Side-chain swaps in a minibinder against Rickettsia felis RF_0032

The target is the thioredoxin domain of the putative protein-disulfide oxidoreductase RF_0032 from Rickettsia felis.

Target sequence: PSQEQKNPEIKPVKVTFKVDDNDMVLGNKKSNVIVVEYFSPTCPHCAYYHQTIFPELKKKYIDTNKIAYVVREFIATKQDLDAAILARCKGDINSFVQFHNIILQQQDKWAYSNKYRELLTDIGQLGGVPPEEYKQCLNSDKITETLIANTNFVANAPKFIGTPSFFVNGVQTGNYSIDSISTAVDKALE

Starting binder: MTRRKLLVLRRLEILLEAAENGADDEKQKRIGILFLRLLEDTPANRRVEARFLRRMNAIIERKRRQ

Co-folded model of the target and the binder:
């Protein structure tokens, strides 16, 4: 399409997601309703969403096994990259969720500090990733390739303008409000 | 050369190929700039950026003349 904004009467653009073994998936992996969240560790709106909106969506749709909820990264800065590597360092979903929560909860303390790497290392140690293990993860081709690939994919999505962004079965929602996301999910569940 | 830099360089080549093959070349340029920010600010890495921009801009110019 030649326009940056679409007429409401134009059919939605659908992005085809291939969910694979590298993805951090919550809820029901077998659900026909797949929600993909793109976030950046340093994005203030992402921290707000995670603390004020996500818990209600988790209770309503994830804890009830109604949807597959996929969390993917948009890496814009070195700070984003290093935080996302920490969250993926152990590789399992439980460790990812633990660090994802802490990283966003403490975003205002580490994200814009000139000592951000040291602060992330401290978060890692408290969460069970010792400094030497974190250094190994920072050098991991596999983790970094995943993060770069996730970023490259969403940066090419037609309507992507920043984080947080949500796709319900490949269709981007209007915004990150509980109403917008819930409406799209409820429609997909019908 | 660091592993991070090697991965970024590989991605820059993919962006150039995508632009050559019909992808939105201005978008590929912006994505390349994004990935270049993941590298340390050194003279060597500034030369990497300059080379990428020269190559991408050449693609943009050639396609505009078509």
């Amino acid at each position: 399409p030649s326009q940056e904004q679409k007429n409401p009467e134009i059919k939605p653009v659908k992005v085809t997601f291939k969910v694979d073994d590298n993805d951090m998936v919550l809820g029901n992996k077998k659900s026909n309703v797949i929600v993909v969240e793109y976030f950046s560790p340093t994005c203030p709106h992402c921290a707000y969403y995670h603390q004020t909106i996500f818990p209600e969506l988790k209770k309503k749709y994830i804890d009830t096994n109604k949807i597959a909820y996929v969390v993917r990264e948009f890496i814009a800065t070195k700070q984003d990259l290093d935080a996302a590597i920490l969250a993926r360092c152990k590789g399992d979903i439980n460790s990812f969720v633990q660090f994802h929560n802490i990283i966003l909860q403490q975003q205002d303390k580490w994200a814009y500090s000139n000592k951000y790497r040291e602060l992330l290392t401290d978060i890692g140690q408290l969460g069970g990733v010792p400094p030497e293990e974190y250094k190994q993860c920072l050098n991991s081709d596999k983790i970094t390739e995943t993060l770069i690939a996730n970023t490259n994919f969403v940066a090419n999505a037609p309507k992507f303008i920043g984080t947080p962004s949500f796709f319900v079965n490949g269709v981007q929602t209007g915004n990150y409000s509980i109403d917008s996301i819930s409406t799209a999910v409820d429609k997909a569940l019908e | 050369m660091t592993r991070r830099k090697l991965l970024v360089l590989r991605r820059l080549e993919i962006l150039l190929e995508a632009a050559e093959n019909g992808a939105d070349d201005e978008k590929q340029k912006r994505i390349g700039i994004l990935f270049l920010r993941l590298l340390e600010d050194t003279p060597a890495n500034r030369r990497v950026e300059a080379r990428f921009l020269r190559r991408m801009n050449a693609i943009i110019e050639r396609k505009r003349r078509q």

Nothing here is measured in a laboratory: every structure and every outcome is a computed prediction.

The first step changes the binder's leucine 38 to phenylalanine, and predicted affinity stays about the same. Leu38, in helix 2, rests against target Thr77, whereas the larger ring reaches Ile75, Leu81, Leu147 and Ile148. The binder also shifts, and its Arg4 loses a salt bridge to target Asp82. Gains and losses may cancel. The starting design remains the parent, the best design so far, on which each step builds.

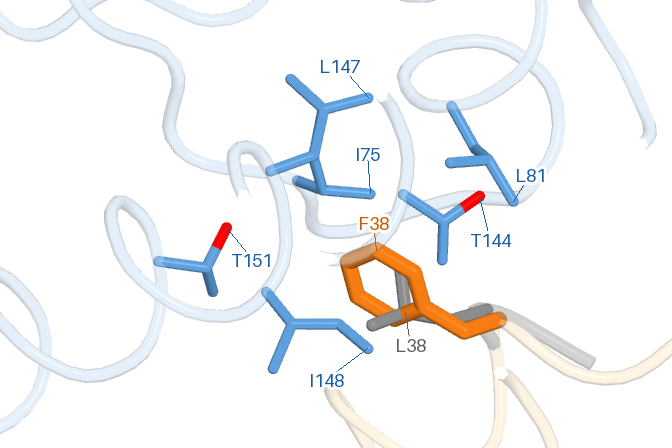
Leucine 38 to phenylalanine near target Ile75, Leu81, Leu147 and Ile148, with the old binder laid onto the new pose; the old side chain is gray, the new one orange and target residues blue. These views use one predicted model apiece and draw its polar contacts as dashes; a bond that most other predictions lack is treated as absent in the text.

Leucine 15 to arginine with phenylalanine 35 to leucine likely makes a far poorer binder than the parent. In the parent, Leu15 of helix 1 only grazes target Asn152, while Phe35 of helix 2 lies against Ile148, Thr151 and Asn152. The variant cannot be placed reliably on the target. Losing the broad ring is a plausible cause, but the swaps are not separated, and both are dropped.

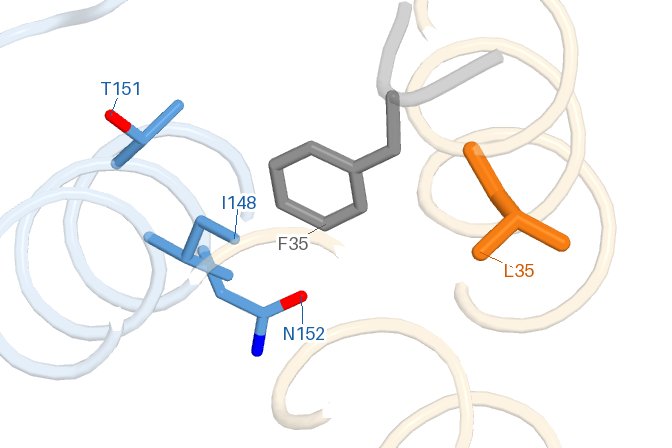
Phenylalanine 35 to leucine, overlaid on the parent's pose, beside target Ile148, Thr151 and Asn152.

The binder with arginine 3 to alanine is predicted to outbind the parent. Arg3, near the start of helix 1, forms a salt bridge with target Asp141, whereas alanine merely brushes Asn139 and Asp141. The contacts alone do not explain the gain, though a short side chain may fit more easily beside this target loop. The variant becomes the parent.

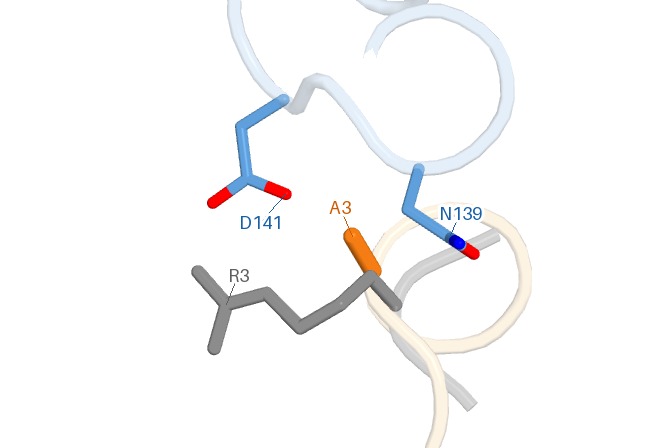
Arginine 3 to alanine beside target Asn139 and Asp141.

Predicted affinity for the leucine 39 to glutamine variant falls sharply. Leu39 lies in the binder's loop after helix 2 and has only glancing contact with target Lys78, yet with glutamine no dependable complex emerges. So light a contact hardly accounts for the loss; perhaps leucine supports the binder's own fold. Leu39 stays.

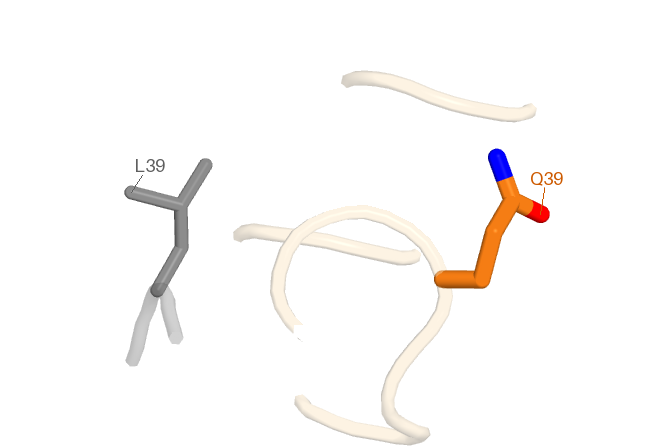
Leucine 39 to glutamine, overlaid on the parent's pose, with no target residue near enough to draw.

Lysine 27 to leucine, in helix 2, likely gives a much weaker binder than the parent. Lys27 lies against target Asn156, and the variant's position on the target is uncertain. A flexible side chain with a charged tip may suit this polar neighbor better than a branched hydrocarbon does. The parent is kept.

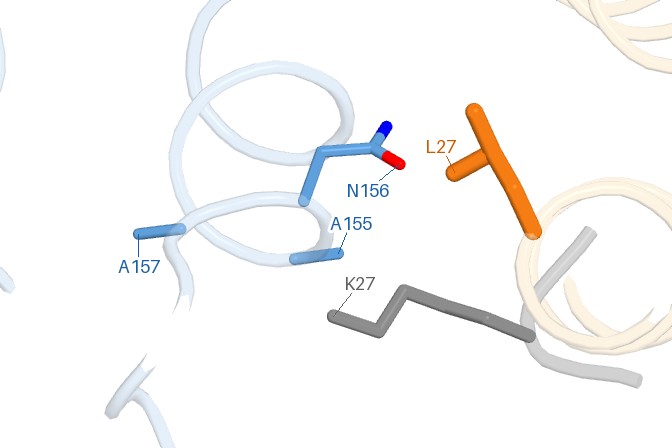
Lysine 27 to leucine, overlaid on the parent's pose, near target Ala155, Asn156 and Ala157.

The binder with alanine 3 to aspartate and arginine 11 to tryptophan is expected to fall far short of the parent. In the parent's helix 1, Ala3 sits near target Asn139 and Asp141, and Arg11 leans on Ile148. The variant has no trustworthy placement. Aspartate could repel Asp141, or tryptophan could be too bulky, and neither swap is carried forward.

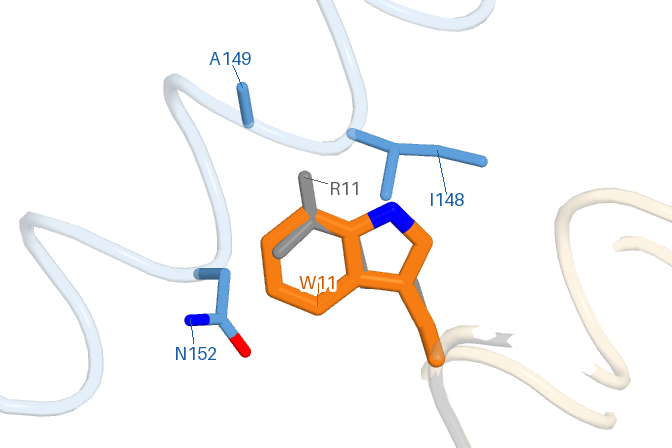
Arginine 11 to tryptophan, overlaid on the parent's pose, near target Ile148, Ala149 and Asn152.

With lysine 27 to valine and leucine 38 to valine, predicted affinity drops steeply. The parent's residues touch target Asn156 and Thr77 respectively, while the variant's contacts cannot be assigned. Valine is short and favors helices poorly, so either swap could unsettle helix 2. The result echoes the earlier loss of Lys27 without isolating it, and the parent stands.

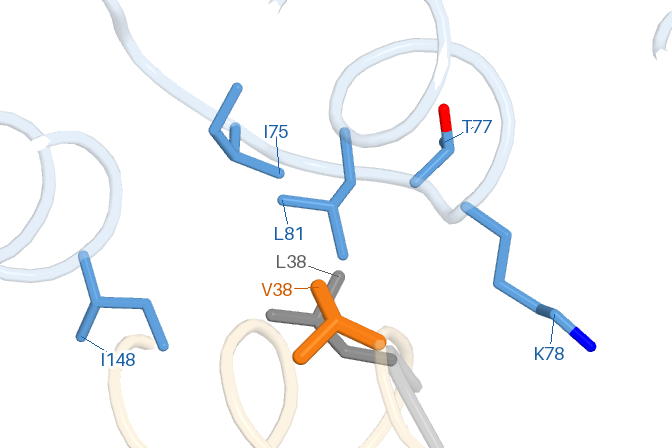
Leucine 38 to valine among target Ile75, Thr77, Lys78, Leu81 and Ile148.

Leucine 6 to arginine with arginine 10 to lysine likely makes a far better binder than the parent. Neither helix 1 position holds a steady contact in the parent, although Arg10 pairs with target Glu145 in the starting design. Now Arg6 forms a salt bridge with target Asp141, and Lys10 with Glu145. Residues four apart share a helical face, which probably lets both positive charges meet the two acids together. The pair enters the new parent.

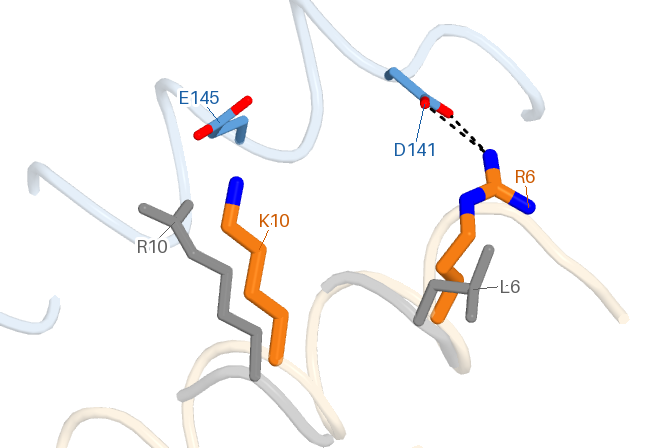
Leucine 6 to arginine and arginine 10 to lysine opposite target Asp141 and Glu145.

The binder with leucine 7 to alanine and isoleucine 59 to valine is predicted to underperform the parent by a wide margin. Leu7, in helix 1, covers target Asp141, Thr144 and Glu145, while Ile59, in helix 3, has no lasting target contact. No convincing complex is modelled. Alanine may leave a gap at the interface, although valine could also disturb the binder's fold. Both swaps are set aside.

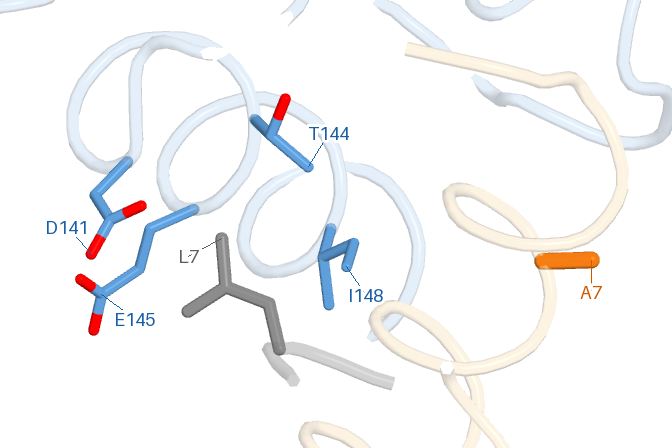
Leucine 7 to alanine, overlaid on the parent's pose, near target Asp141, Thr144, Glu145 and Ile148.

With lysine 10 to arginine and arginine 11 to tyrosine, predicted affinity goes up. Binder position 10 keeps its salt bridge to target Glu145. Tyr11 touches target Ile148 and Asn152, as Arg11 does in the parent, and adds Ala149. A flat ring plausibly covers this largely nonpolar patch better, though the gain belongs to the pair. This variant becomes the parent.

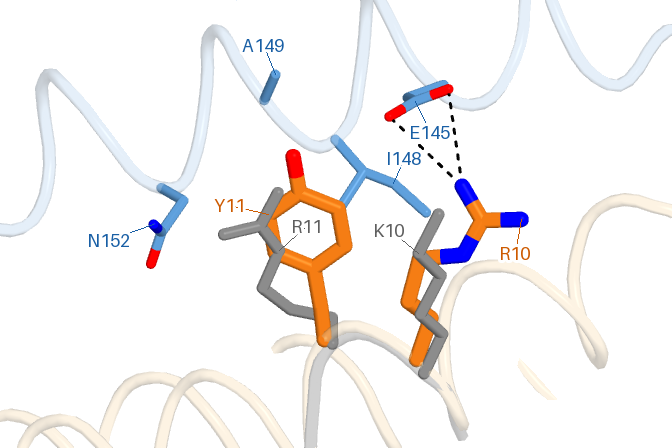
Lysine 10 to arginine and arginine 11 to tyrosine beside target Glu145, Ile148, Ala149 and Asn152.

Leucine 7 to isoleucine with valine 8 to alanine likely leaves the binder on par with the parent. Ile7 keeps leucine's partners and adds target Ile148, which binder position 8 only skims with either side chain. Similar nonpolar bulk at position 7 seems to do a similar job, and the parent is unchanged.

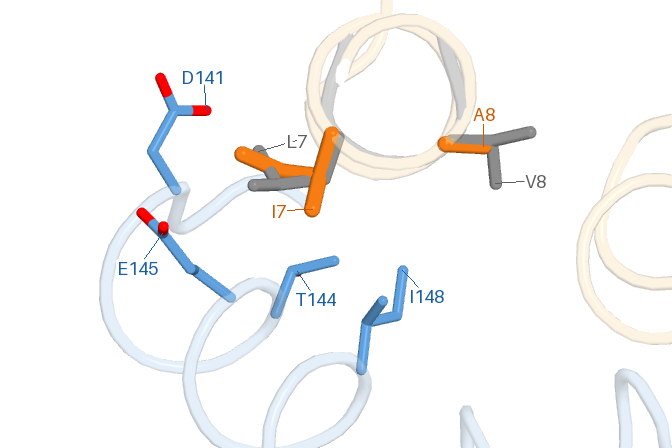
Leucine 7 to isoleucine and valine 8 to alanine near target Asp141, Thr144, Glu145 and Ile148.

The binder with tyrosine 11 to asparagine is predicted to underperform the parent. Asn11 still meets target Ile148 but loses Ala149 and Asn152. This lone swap supports the idea that the ring's coverage matters, since a short polar amide spans less of the patch. Tyr11 is retained.

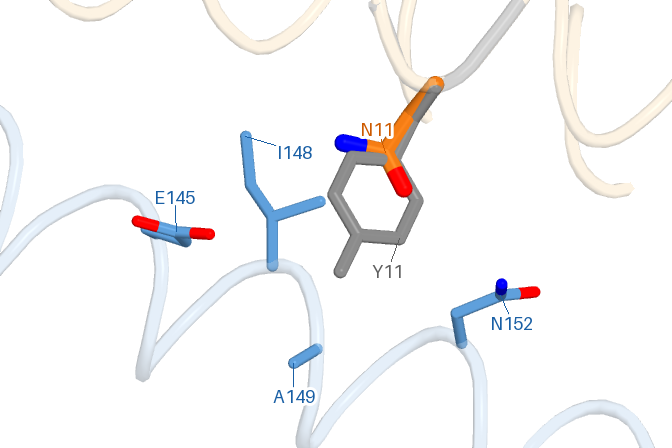
Tyrosine 11 to asparagine near target Glu145, Ile148, Ala149 and Asn152.

For leucine 7 to threonine with leucine 34 to methionine, predicted affinity holds about level. Thr7 gives up target Asp141 and Glu145, keeps Thr144 and gains Ile148. In the binder's helix 2, Met34 sits against target Phe74 and Ala76 just as leucine does. Threonine's methyl group and methionine's nonpolar chain may preserve enough packing. The parent stays.

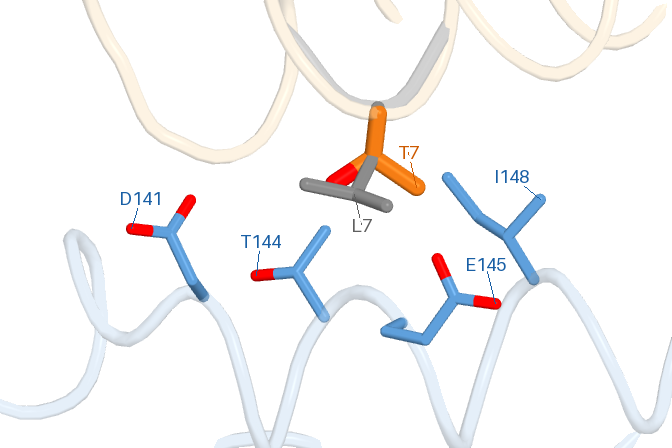
Leucine 7 to threonine beside target Asp141, Thr144, Glu145 and Ile148.

Leucine 7 to isoleucine with isoleucine 33 to lysine likely yields a binder comparable to the parent. Ile7 again adds target Ile148 to leucine's contacts. Binder position 33, in helix 2, makes no steady target contact before or after, which may be why a charge is tolerated there. Neither swap is adopted.

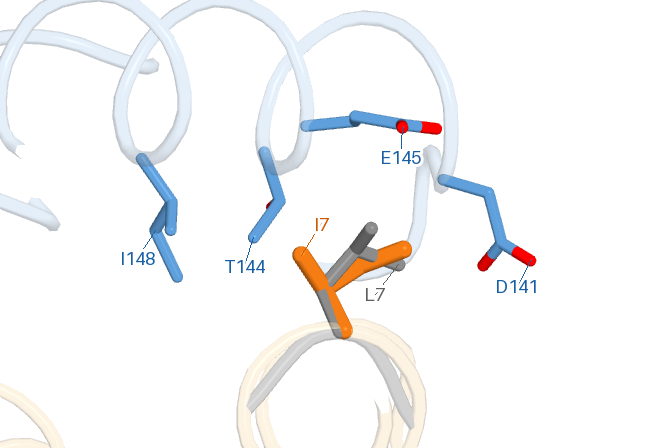
Leucine 7 to isoleucine beside target Asp141, Thr144, Glu145 and Ile148.

The binder with leucine 7 to methionine and phenylalanine 35 to methionine is expected to roughly match the parent. Met7 keeps leucine's contacts, and Met35 holds target Ile148 and Asn152 but loses Thr151. The binder's Tyr11 also picks up target Pro12 and Val13, which may compensate. A ring at position 35 thus appears dispensable in this setting, but the parent is kept.

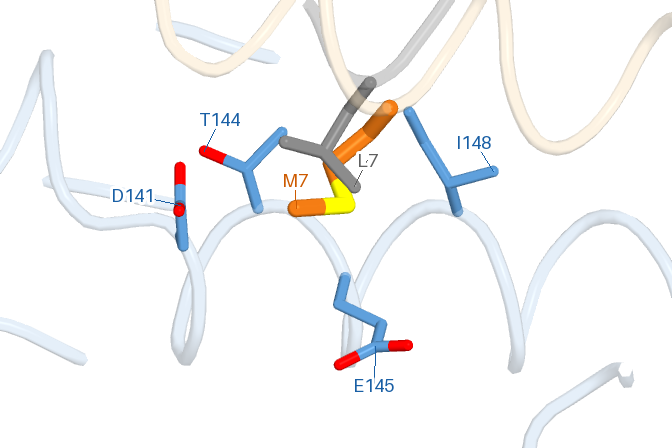
Leucine 7 to methionine beside target Asp141, Thr144, Glu145 and Ile148.

The best design overall carries arginine 3 to alanine, leucine 6 to arginine and arginine 11 to tyrosine, with position 10 back at arginine. Its complex is modelled with confidence, and it is predicted to bind far better than the starting design.

Final binder: MTARKRLVLRYLEILLEAAENGADDEKQKRIGILFLRLLEDTPANRRVEARFLRRMNAIIERKRRQ

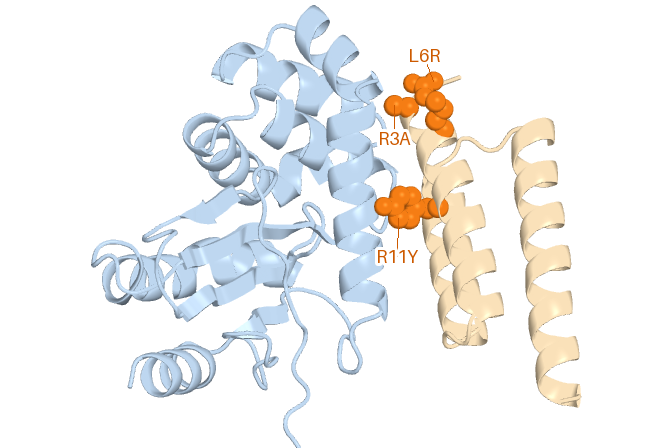
The whole final complex, with the target pale blue, the binder pale orange and the side chains that differ from the start as orange spheres.

The predictions favor a binder whose first helix matches the target first in charge and then in shape. They favor a small Ala3 beside target Asn139, positive side chains at positions 6 and 10 opposite target Asp141 and Glu145, and tyrosine at 11 over target Ile148, Ala149 and Asn152. Binder Arg4 adds a salt bridge to target Asp82, though it is never varied. Position 7 accepts leucine, isoleucine, methionine or threonine in the combinations tried.

In the second helix, the predictions favor keeping Lys27 beside target Asn156, and sizable nonpolar side chains at 34, 35 and 38 against the target's Phe74 to Thr77 stretch and the surface around its Ile148. They disfavor asparagine at binder position 11, leucine at 27 and glutamine at 39. Aspartate at 3, alanine at 7, tryptophan at 11, arginine at 15, leucine at 35 and valine at 27, 38 or 59 also call for caution, although each fares badly only as part of a pair and is never tested alone.